The target is the HTH luxR-type domain-containing protein from Kibdelosporangium aridum.

Target sequence: MMNVITHQRAGNRLHSGRRPGTPRPSADEMSLPELVEEISGKFRLLRHSIDHARHMAAGAGHDIRRAVQDVSDICDVMQTETFELLVQPAEKSSSLLSRLTPREREVAALIAQGRNNKEIARVLYITELTAKTHVSRILRKFGVNQRAEIATLLRSLSDLYEARNAM

Starting minibinder: PTSRERQLARMRRSGGRRLRKIKRDGTPADEERYFELFEAFLRGQFDPEEVLAFMAELRAKFA

Structure prediction before any mutation:
Amino acid sequence: MMNVITHQRAGNRLHSGRRPGTPRPSADEMSLPELVEEISGKFRLLRHSIDHARHMAAGAGHDIRRAVQDVSDICDVMQTETFELLVQPAEKSSSLLSRLTPREREVAALIAQGRNNKEIARVLYITELTAKTHVSRILRKFGVNQRAEIATLLRSLSDLYEARNAM
Amino acid sequence: PTSRERQLARMRRSGGRRLRKIKRDGTPADEERYFELFEAFLRGQFDPEEVLAFMAELRAKFA
């Protein structure tokens, strides 16, 4: 199992420490778990407001009840589109991983840990040339040009696991 | 078309690409499972392997 959380903490420690009162990072910098938490909170509030409006409209005419239903339908669209957009990168990465041989998956995991070809060769008891050949095949199967992109794609899968409630 | 007919057309075409395929070609059970996984995902109480397996199942079923 890939230890992505530890890898991310190591990368984040290169940043200077945050002082009290410093603003939280913007939405562009939020992790998937943070995005899911914030988005689900907003949809919970919106759904509650829609339910209240539906209750208030129960004795009203058809046009008012219809308007409330239209808002509810839009909320449904937004929620499901958001769910699929958040899951799509992880699903794509999972599909790509299924195309790898078991040995290629081992190499991909080591790439995600930041290992170079010499280290991969040592861990797997293969030559550096063989490790390079595996990396090239993984690049072709993933449709990417650089090994850093392999790590990025695998990150989206681990993000889905992290989006599960960590508390 | 009437306003209601437009609303129904939006619902049939609404949602993410996978939900639209379920509504068009799937079963009520598929739609119920989709929303169960969706709600669990929003609460952070989902099983990632189950979500990924369901999405793969739909891809194969509707390919």

Every structure described here, and every gain, loss or lack of change, is a computed prediction rather than a measurement.

## Round 1: K61R

The first edit, K61R, exchanges one positive side chain for another in the binder's fourth helix, where Lys61 has no persistent contact with the target. The variant ranks better than the starting design and becomes the current lead. Arg61 stays clear of the target too, but the binder's distant Arg12 gains salt bridges to target Asp70 and Asp73. Any benefit is presumably indirect, and the contacts do not show how it arises.

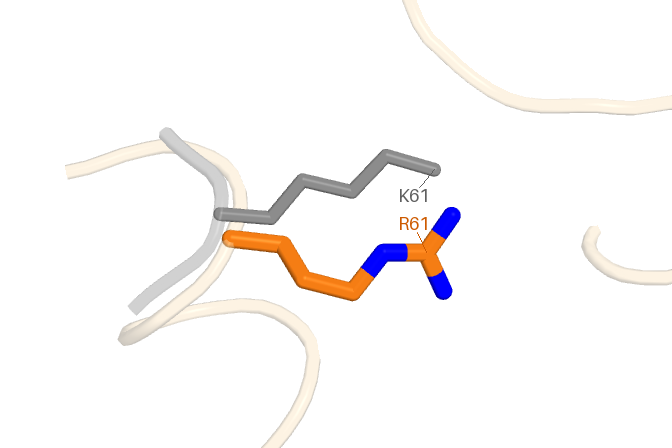
K61R, with the old side chain in gray and the new in orange; target residues, blue in these close-ups, are too distant to appear here. Dashes in these pictures mark polar contacts in a single prediction; the text counts only contacts that most of the models share.

## Round 2: F38Y

Phe38, in the binder's third helix, rests against target Gln79 and Phe83, and F38Y adds a hydroxyl to its ring. The design ranks far worse than the current lead, and no reliable complex is predicted. The site may lack either room for the hydroxyl or a hydrogen-bonding partner to offset its burial.

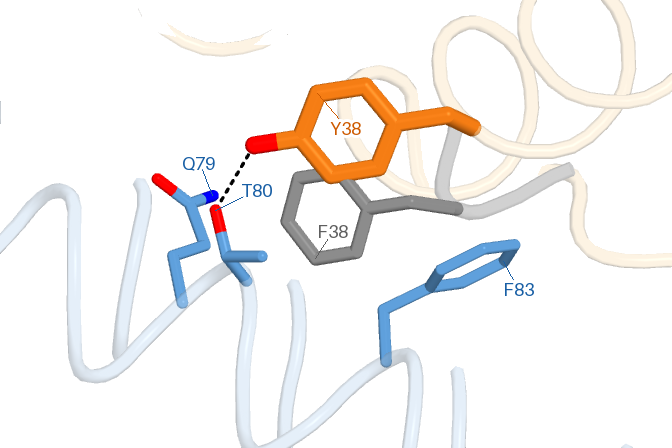
F38Y beside target Gln79, Thr80 and Phe83.

## Round 3: Y34F

Y34F removes a hydroxyl from the same helix, where Tyr34 lies against target Thr80, Phe83 and Glu84 and hydrogen bonds to the last of these. The result ranks far worse. Phe34 still meets Thr80 and Phe83 but no longer reaches Glu84. Elsewhere in the binder, Arg12 loses its salt bridges and Gly16 its backbone bond to Thr80, while Leu52 gains contact with target Leu157. The hydroxyl's bond to Glu84 probably helps hold the whole binder in register.

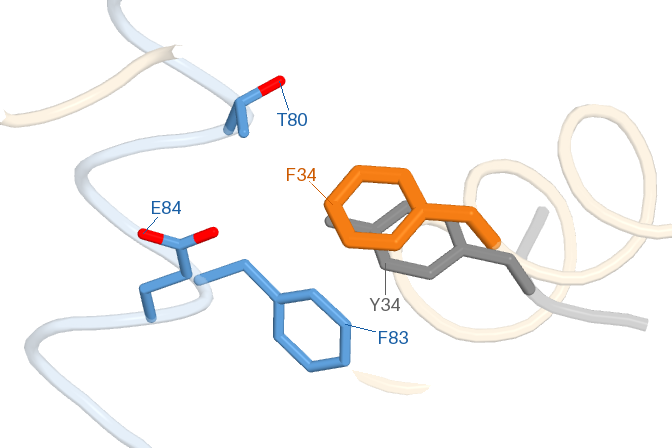
Y34F with target Thr80, Phe83 and Glu84.

## Round 4: R59Y

In the binder's fourth helix, Arg59 lies along target Glu91 and forms a salt bridge with it. With R59Y, the design ranks far worse and cannot be placed on the target with confidence. A neutral, rigid ring cannot reproduce that charge pairing, which is the likeliest explanation.

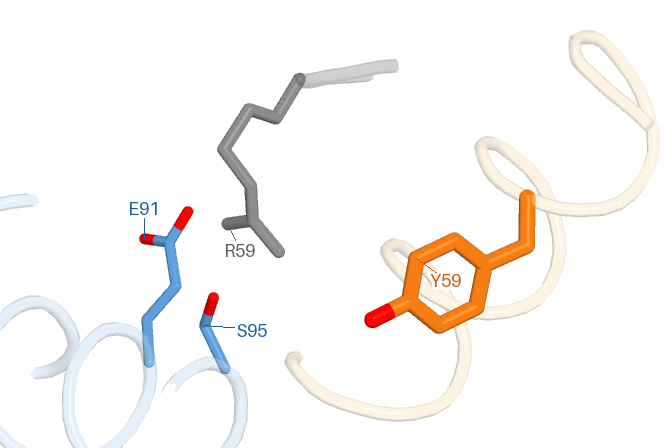
R59Y, superimposed on the earlier pose, near target Glu91 and Ser95.

## Round 5: G16A

G16A adds a methyl group to the loop before the binder's second helix, where Gly16 hydrogen bonds through its backbone to target Thr80. Small as the edit is, the variant ranks far worse. Ala16 only grazes Thr80 and Glu81. Binder residues Arg17 and Leu19 lose their backbone bonds to target Glu84, and Arg12 its bridge to Asp70, although Phe35 gains contact with Thr80. Glycine probably permits a turn, or a closeness of approach, that alanine does not.

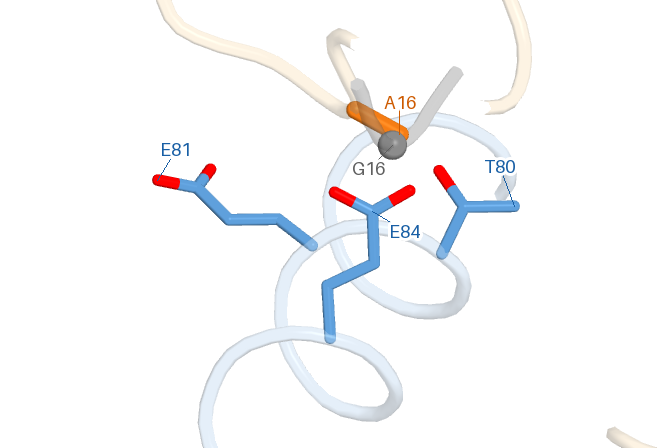
G16A near target Thr80, Glu81 and Glu84.

## Round 6: R17P

Arg17, at the start of the binder's second helix, makes a backbone hydrogen bond to target Glu84. R17P ranks far worse than the current lead, leaving no trustworthy pose. Backbone amides at the start of a helix are free to donate hydrogen bonds to a carboxylate. Proline has no amide hydrogen, so it presumably forfeits this interaction.

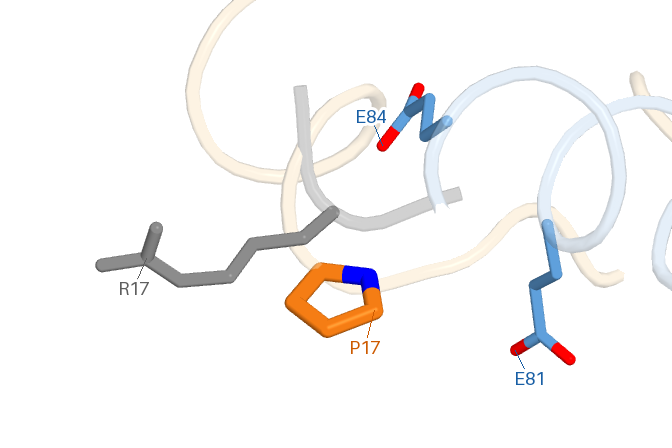
R17P, overlaid on the earlier pose, with target Glu81 and Glu84.

## Round 7: L37Q

L37Q introduces a polar amide into the binder's third helix, where Leu37 only brushes target Phe83. The variant ranks far worse, and its placement is uncertain. So light a contact hardly explains the loss. Leucine may instead support the binder's own hydrophobic core.

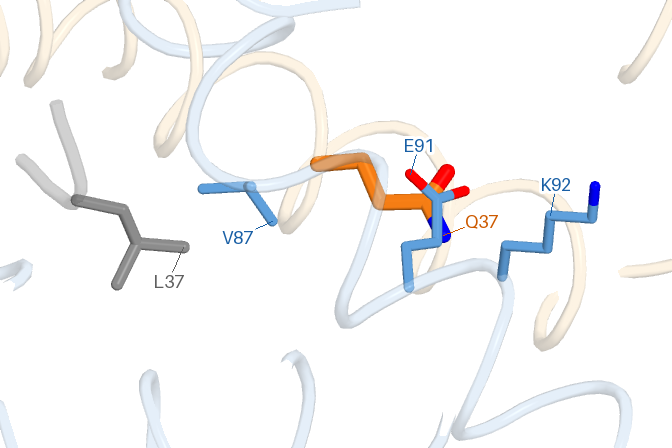
L37Q, placed in the earlier pose, with target Val87, Glu91 and Lys92.

## Round 8: F46M

Phe46, in the loop between the binder's third and fourth helices, sits against target Leu160 and Ala163. F46M replaces its ring with a flexible, still nonpolar chain, and the design ranks far worse. Met46 makes only a glancing contact with target Arg164. Across the interface, Gly16 shifts its backbone bond from target Thr80 to Glu81, Arg17 and Arg18 lose theirs to Glu84, and new contacts from Arg18 and Phe35 do not compensate. The broad ring seems to provide an anchor that hydrophobicity alone cannot.

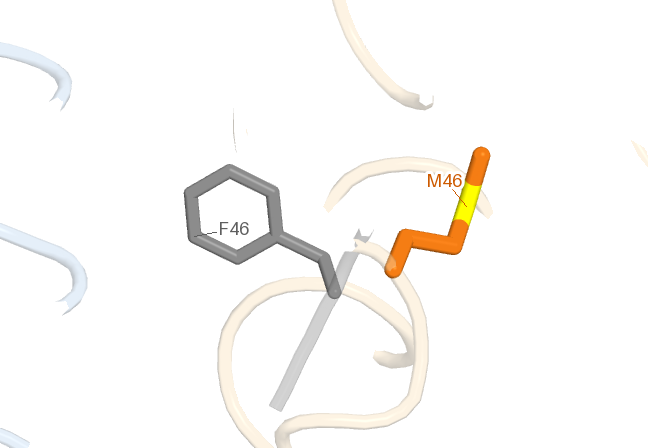
F46M, with the old binder fitted to the new pose and no target residue near enough to draw.

## Round 9: R12S

Arg12, in the binder's first helix, forms salt bridges with target Asp70 and Asp73, although it also lies near the like-charged Arg66. Shortening it through R12S gives a design that ranks far worse. Ser12 has no lasting target contact, and the backbone bonds of binder residues 16 to 18 to Thr80 and Glu84 disappear. Arg18 instead pairs with Glu84 through its side chain, and Phe35 meets target Asp76. The long, positive side chain probably helps orient this end of the binder.

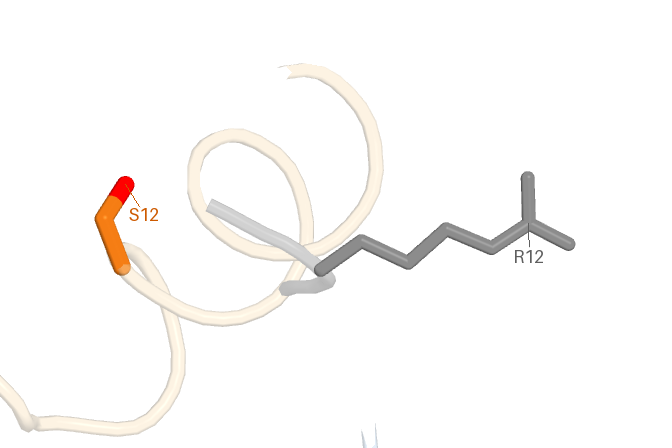
R12S, with the old binder aligned to the new pose and no target residue within drawing range.

## Round 10: L19K

In the binder's second helix, Leu19 presses its side chain against target Thr80 and bonds through its backbone to Glu84. L19K ranks far worse, with no dependable model of the complex. Lysine retains the backbone amide, so the likely cost lies in replacing a nonpolar packing group with a charged one.

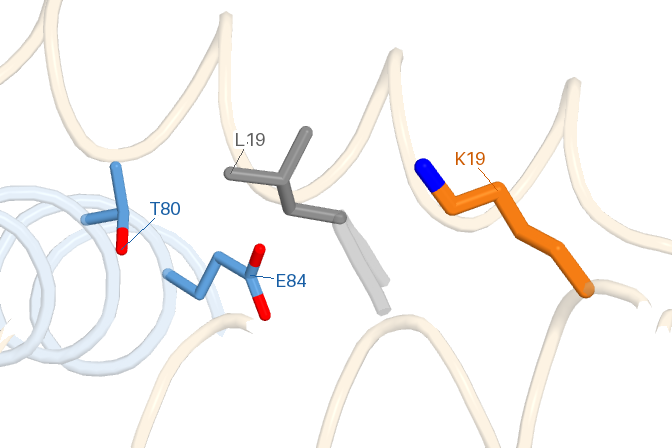
L19K, set in the earlier pose, beside target Thr80 and Glu84.

## Round 11: L52E

L52E places a negative charge in the binder's fourth helix, where Leu52 contacts target Ala90, Glu91 and Leu160. Against the current lead it ranks far worse, and the prediction finds no convincing pose. A carboxylate here would probably be partly buried among nonpolar groups and repelled by Glu91.

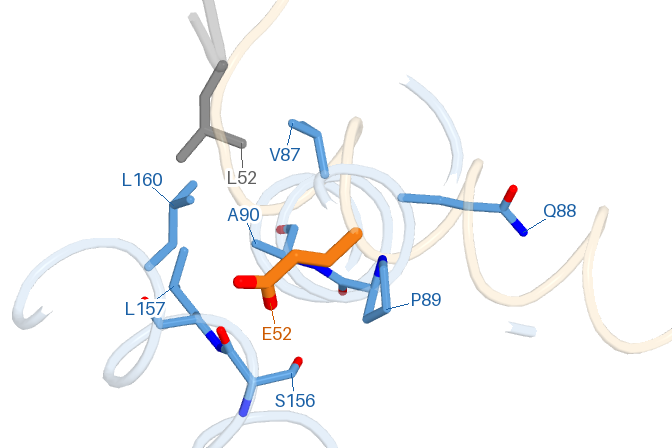
L52E, superimposed on the earlier pose, among target residues including Val87, Ala90, Leu157 and Leu160.

## Round 12: L19P

L19P returns to the binder leucine that touches target Thr80 and makes a backbone bond to Glu84. This variant also ranks far worse and has no well-defined placement. Proline removes the amide hydrogen and may distort the helix. Like lysine, it also gives up leucine's branched side chain, which suggests that the packing itself matters.

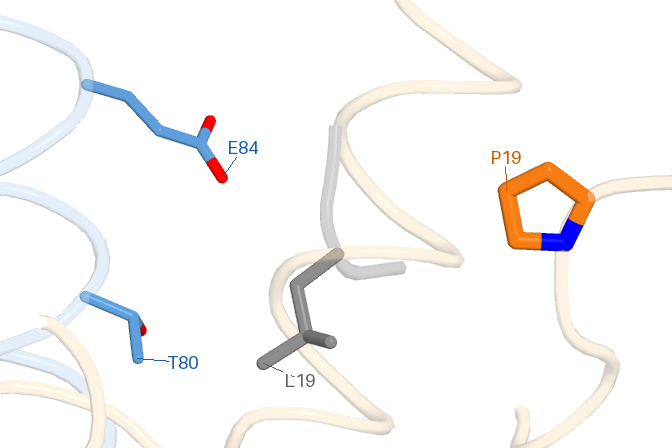
L19P, overlaid on the earlier pose, with target Thr80 and Glu84.

## Round 13: G15Y

Gly15, in the loop before the binder's second helix, skims target Val77, Thr80 and Glu81. G15Y installs a large aromatic side chain there. The design ranks far worse, and no complex is modelled with confidence. The ring may crowd the target helix, or the loop may need glycine's conformational freedom.

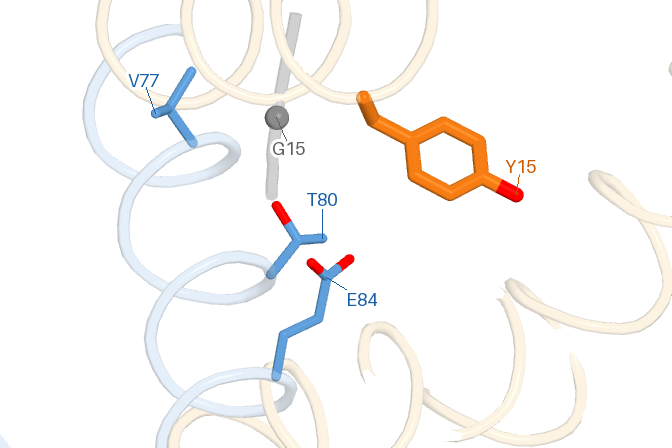
G15Y, placed in the earlier pose, near target Val77, Thr80 and Glu84.

## Round 14: R17H

R17H substitutes histidine for the binder arginine whose backbone bonds to target Glu84. The variant ranks about level with the current lead, which stays in place. His17 keeps the same hydrogen bond. Together with the proline result, this suggests that position 17 contributes mainly its backbone amide and has little need of arginine's charge.

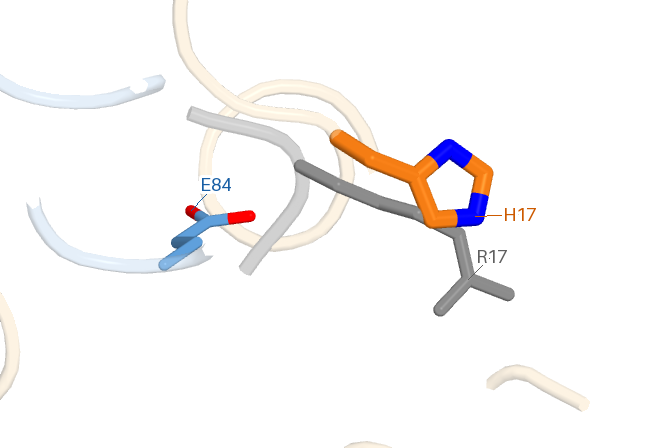
R17H beside target Glu84.

## Round 15: L52A

L52A trims the binder leucine that contacts target Ala90, Glu91 and Leu160 to a methyl group. The design ranks better and becomes the current lead, carrying K61R with it. Ala52 touches only Ala90, but its neighbours gain polar contacts: Phe46 a backbone bond to target Arg164, Asp47 a hydrogen bond to Tyr161, and Glu49 a salt bridge to Arg105. Meanwhile Leu8 parts from target Ile74, Arg12 from Asp73 and Phe41 from Val36. The smaller side chain plausibly lets the fourth helix settle more favorably, without the charge that glutamate introduced.

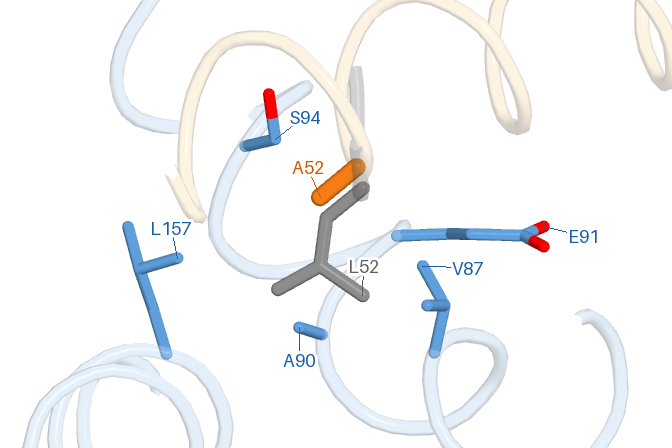
L52A, with the old binder fitted to the new pose, near target Val87, Ala90, Glu91, Ser94 and Leu157.

## Round 16: M11F

Met11, in the binder's first helix, has no consistent contact with the target, and M11F puts an aromatic ring in its place. The variant ranks far worse than the current lead. Phe11 does reach target Gln79, but the binder adopts a different pose. The ring may gain its contact at the expense of a better overall arrangement.

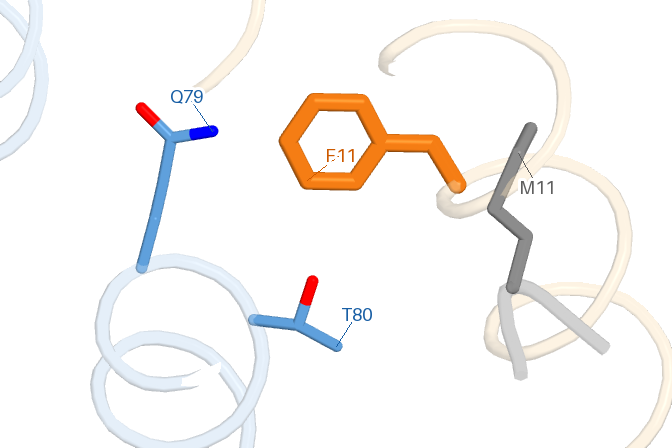
M11F, with the old binder aligned to the new pose, beside target Gln79 and Thr80.

## Round 17: F46E

In the current lead, the binder's Phe46 lies against target Leu160 and Arg164 and bonds to the latter through its backbone. F46E swaps the ring for a carboxylate. It ranks far worse, and no credible pose emerges. Although glutamate could in principle pair with Arg164, this result and that for methionine both point to a need for the ring's broad nonpolar surface.

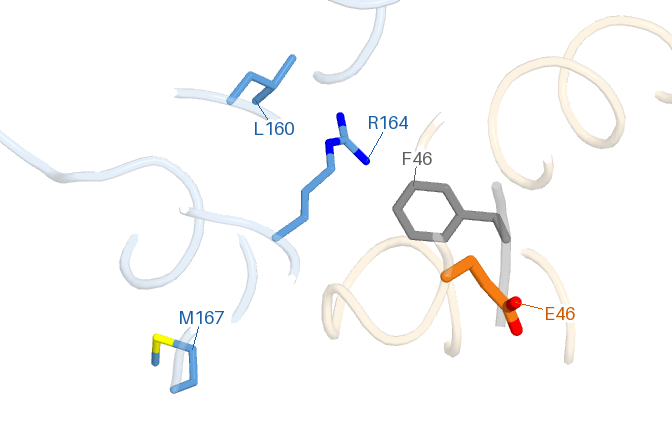
F46E with target Leu160, Arg164 and Met167.

## The resulting design and the target's preferences

The best design combines K61R and L52A. It ranks far better than the starting minibinder, and its interface is predicted with confidence.

Final sequence: PTSRERQLARMRRSGGRRLRKIKRDGTPADEERYFELFEAFLRGQFDPEEVAAFMAELRARFA

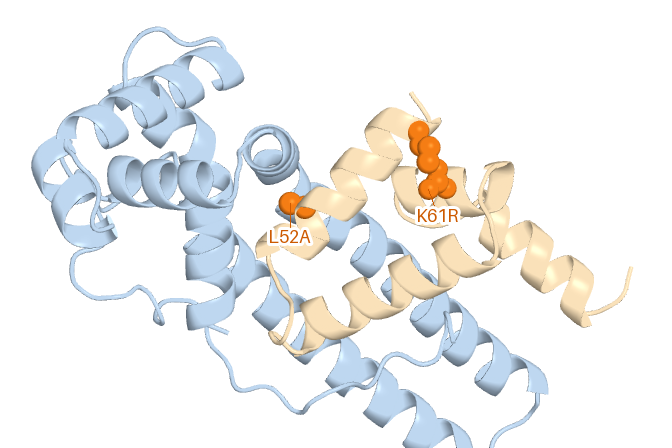
The final complex, with the target in pale blue, the binder in pale orange and the edited side chains as orange spheres.

The predictions favor a binder that surrounds target Thr80 and Glu84 with hydrogen bonds. That calls for glycines at binder positions 15 and 16, free backbone amides at 17 to 19, leucine at 19 and the hydroxyl of Tyr34. Position 17 accepts either arginine or histidine.

Beside this polar site, the target's nonpolar surface around Phe83, Leu86 and Val87 is covered by the binder's Phe38, Phe41, Val51 and Met55, of which only Phe38 is tested here. Further along, the models favor phenylalanine at 46 against target Leu160 and Arg164, and a small, uncharged residue at 52 opposite Ala90. Complementary charges line the edges, with binder Arg18 and Arg59 meeting target Glu91, and Glu49 meeting Arg105. Leu37 and Arg61 are favored for reasons the contacts leave open. Arg12 is also worth keeping, though its salt bridges are not prominent in the final model.

The predictions disfavor proline at 17 or 19, added bulk in the glycine loop, and a ring at 11 or 59. They also weigh against polar or charged groups at 19, 37, 38, 46 and 52, where the side chain appears to serve nonpolar packing.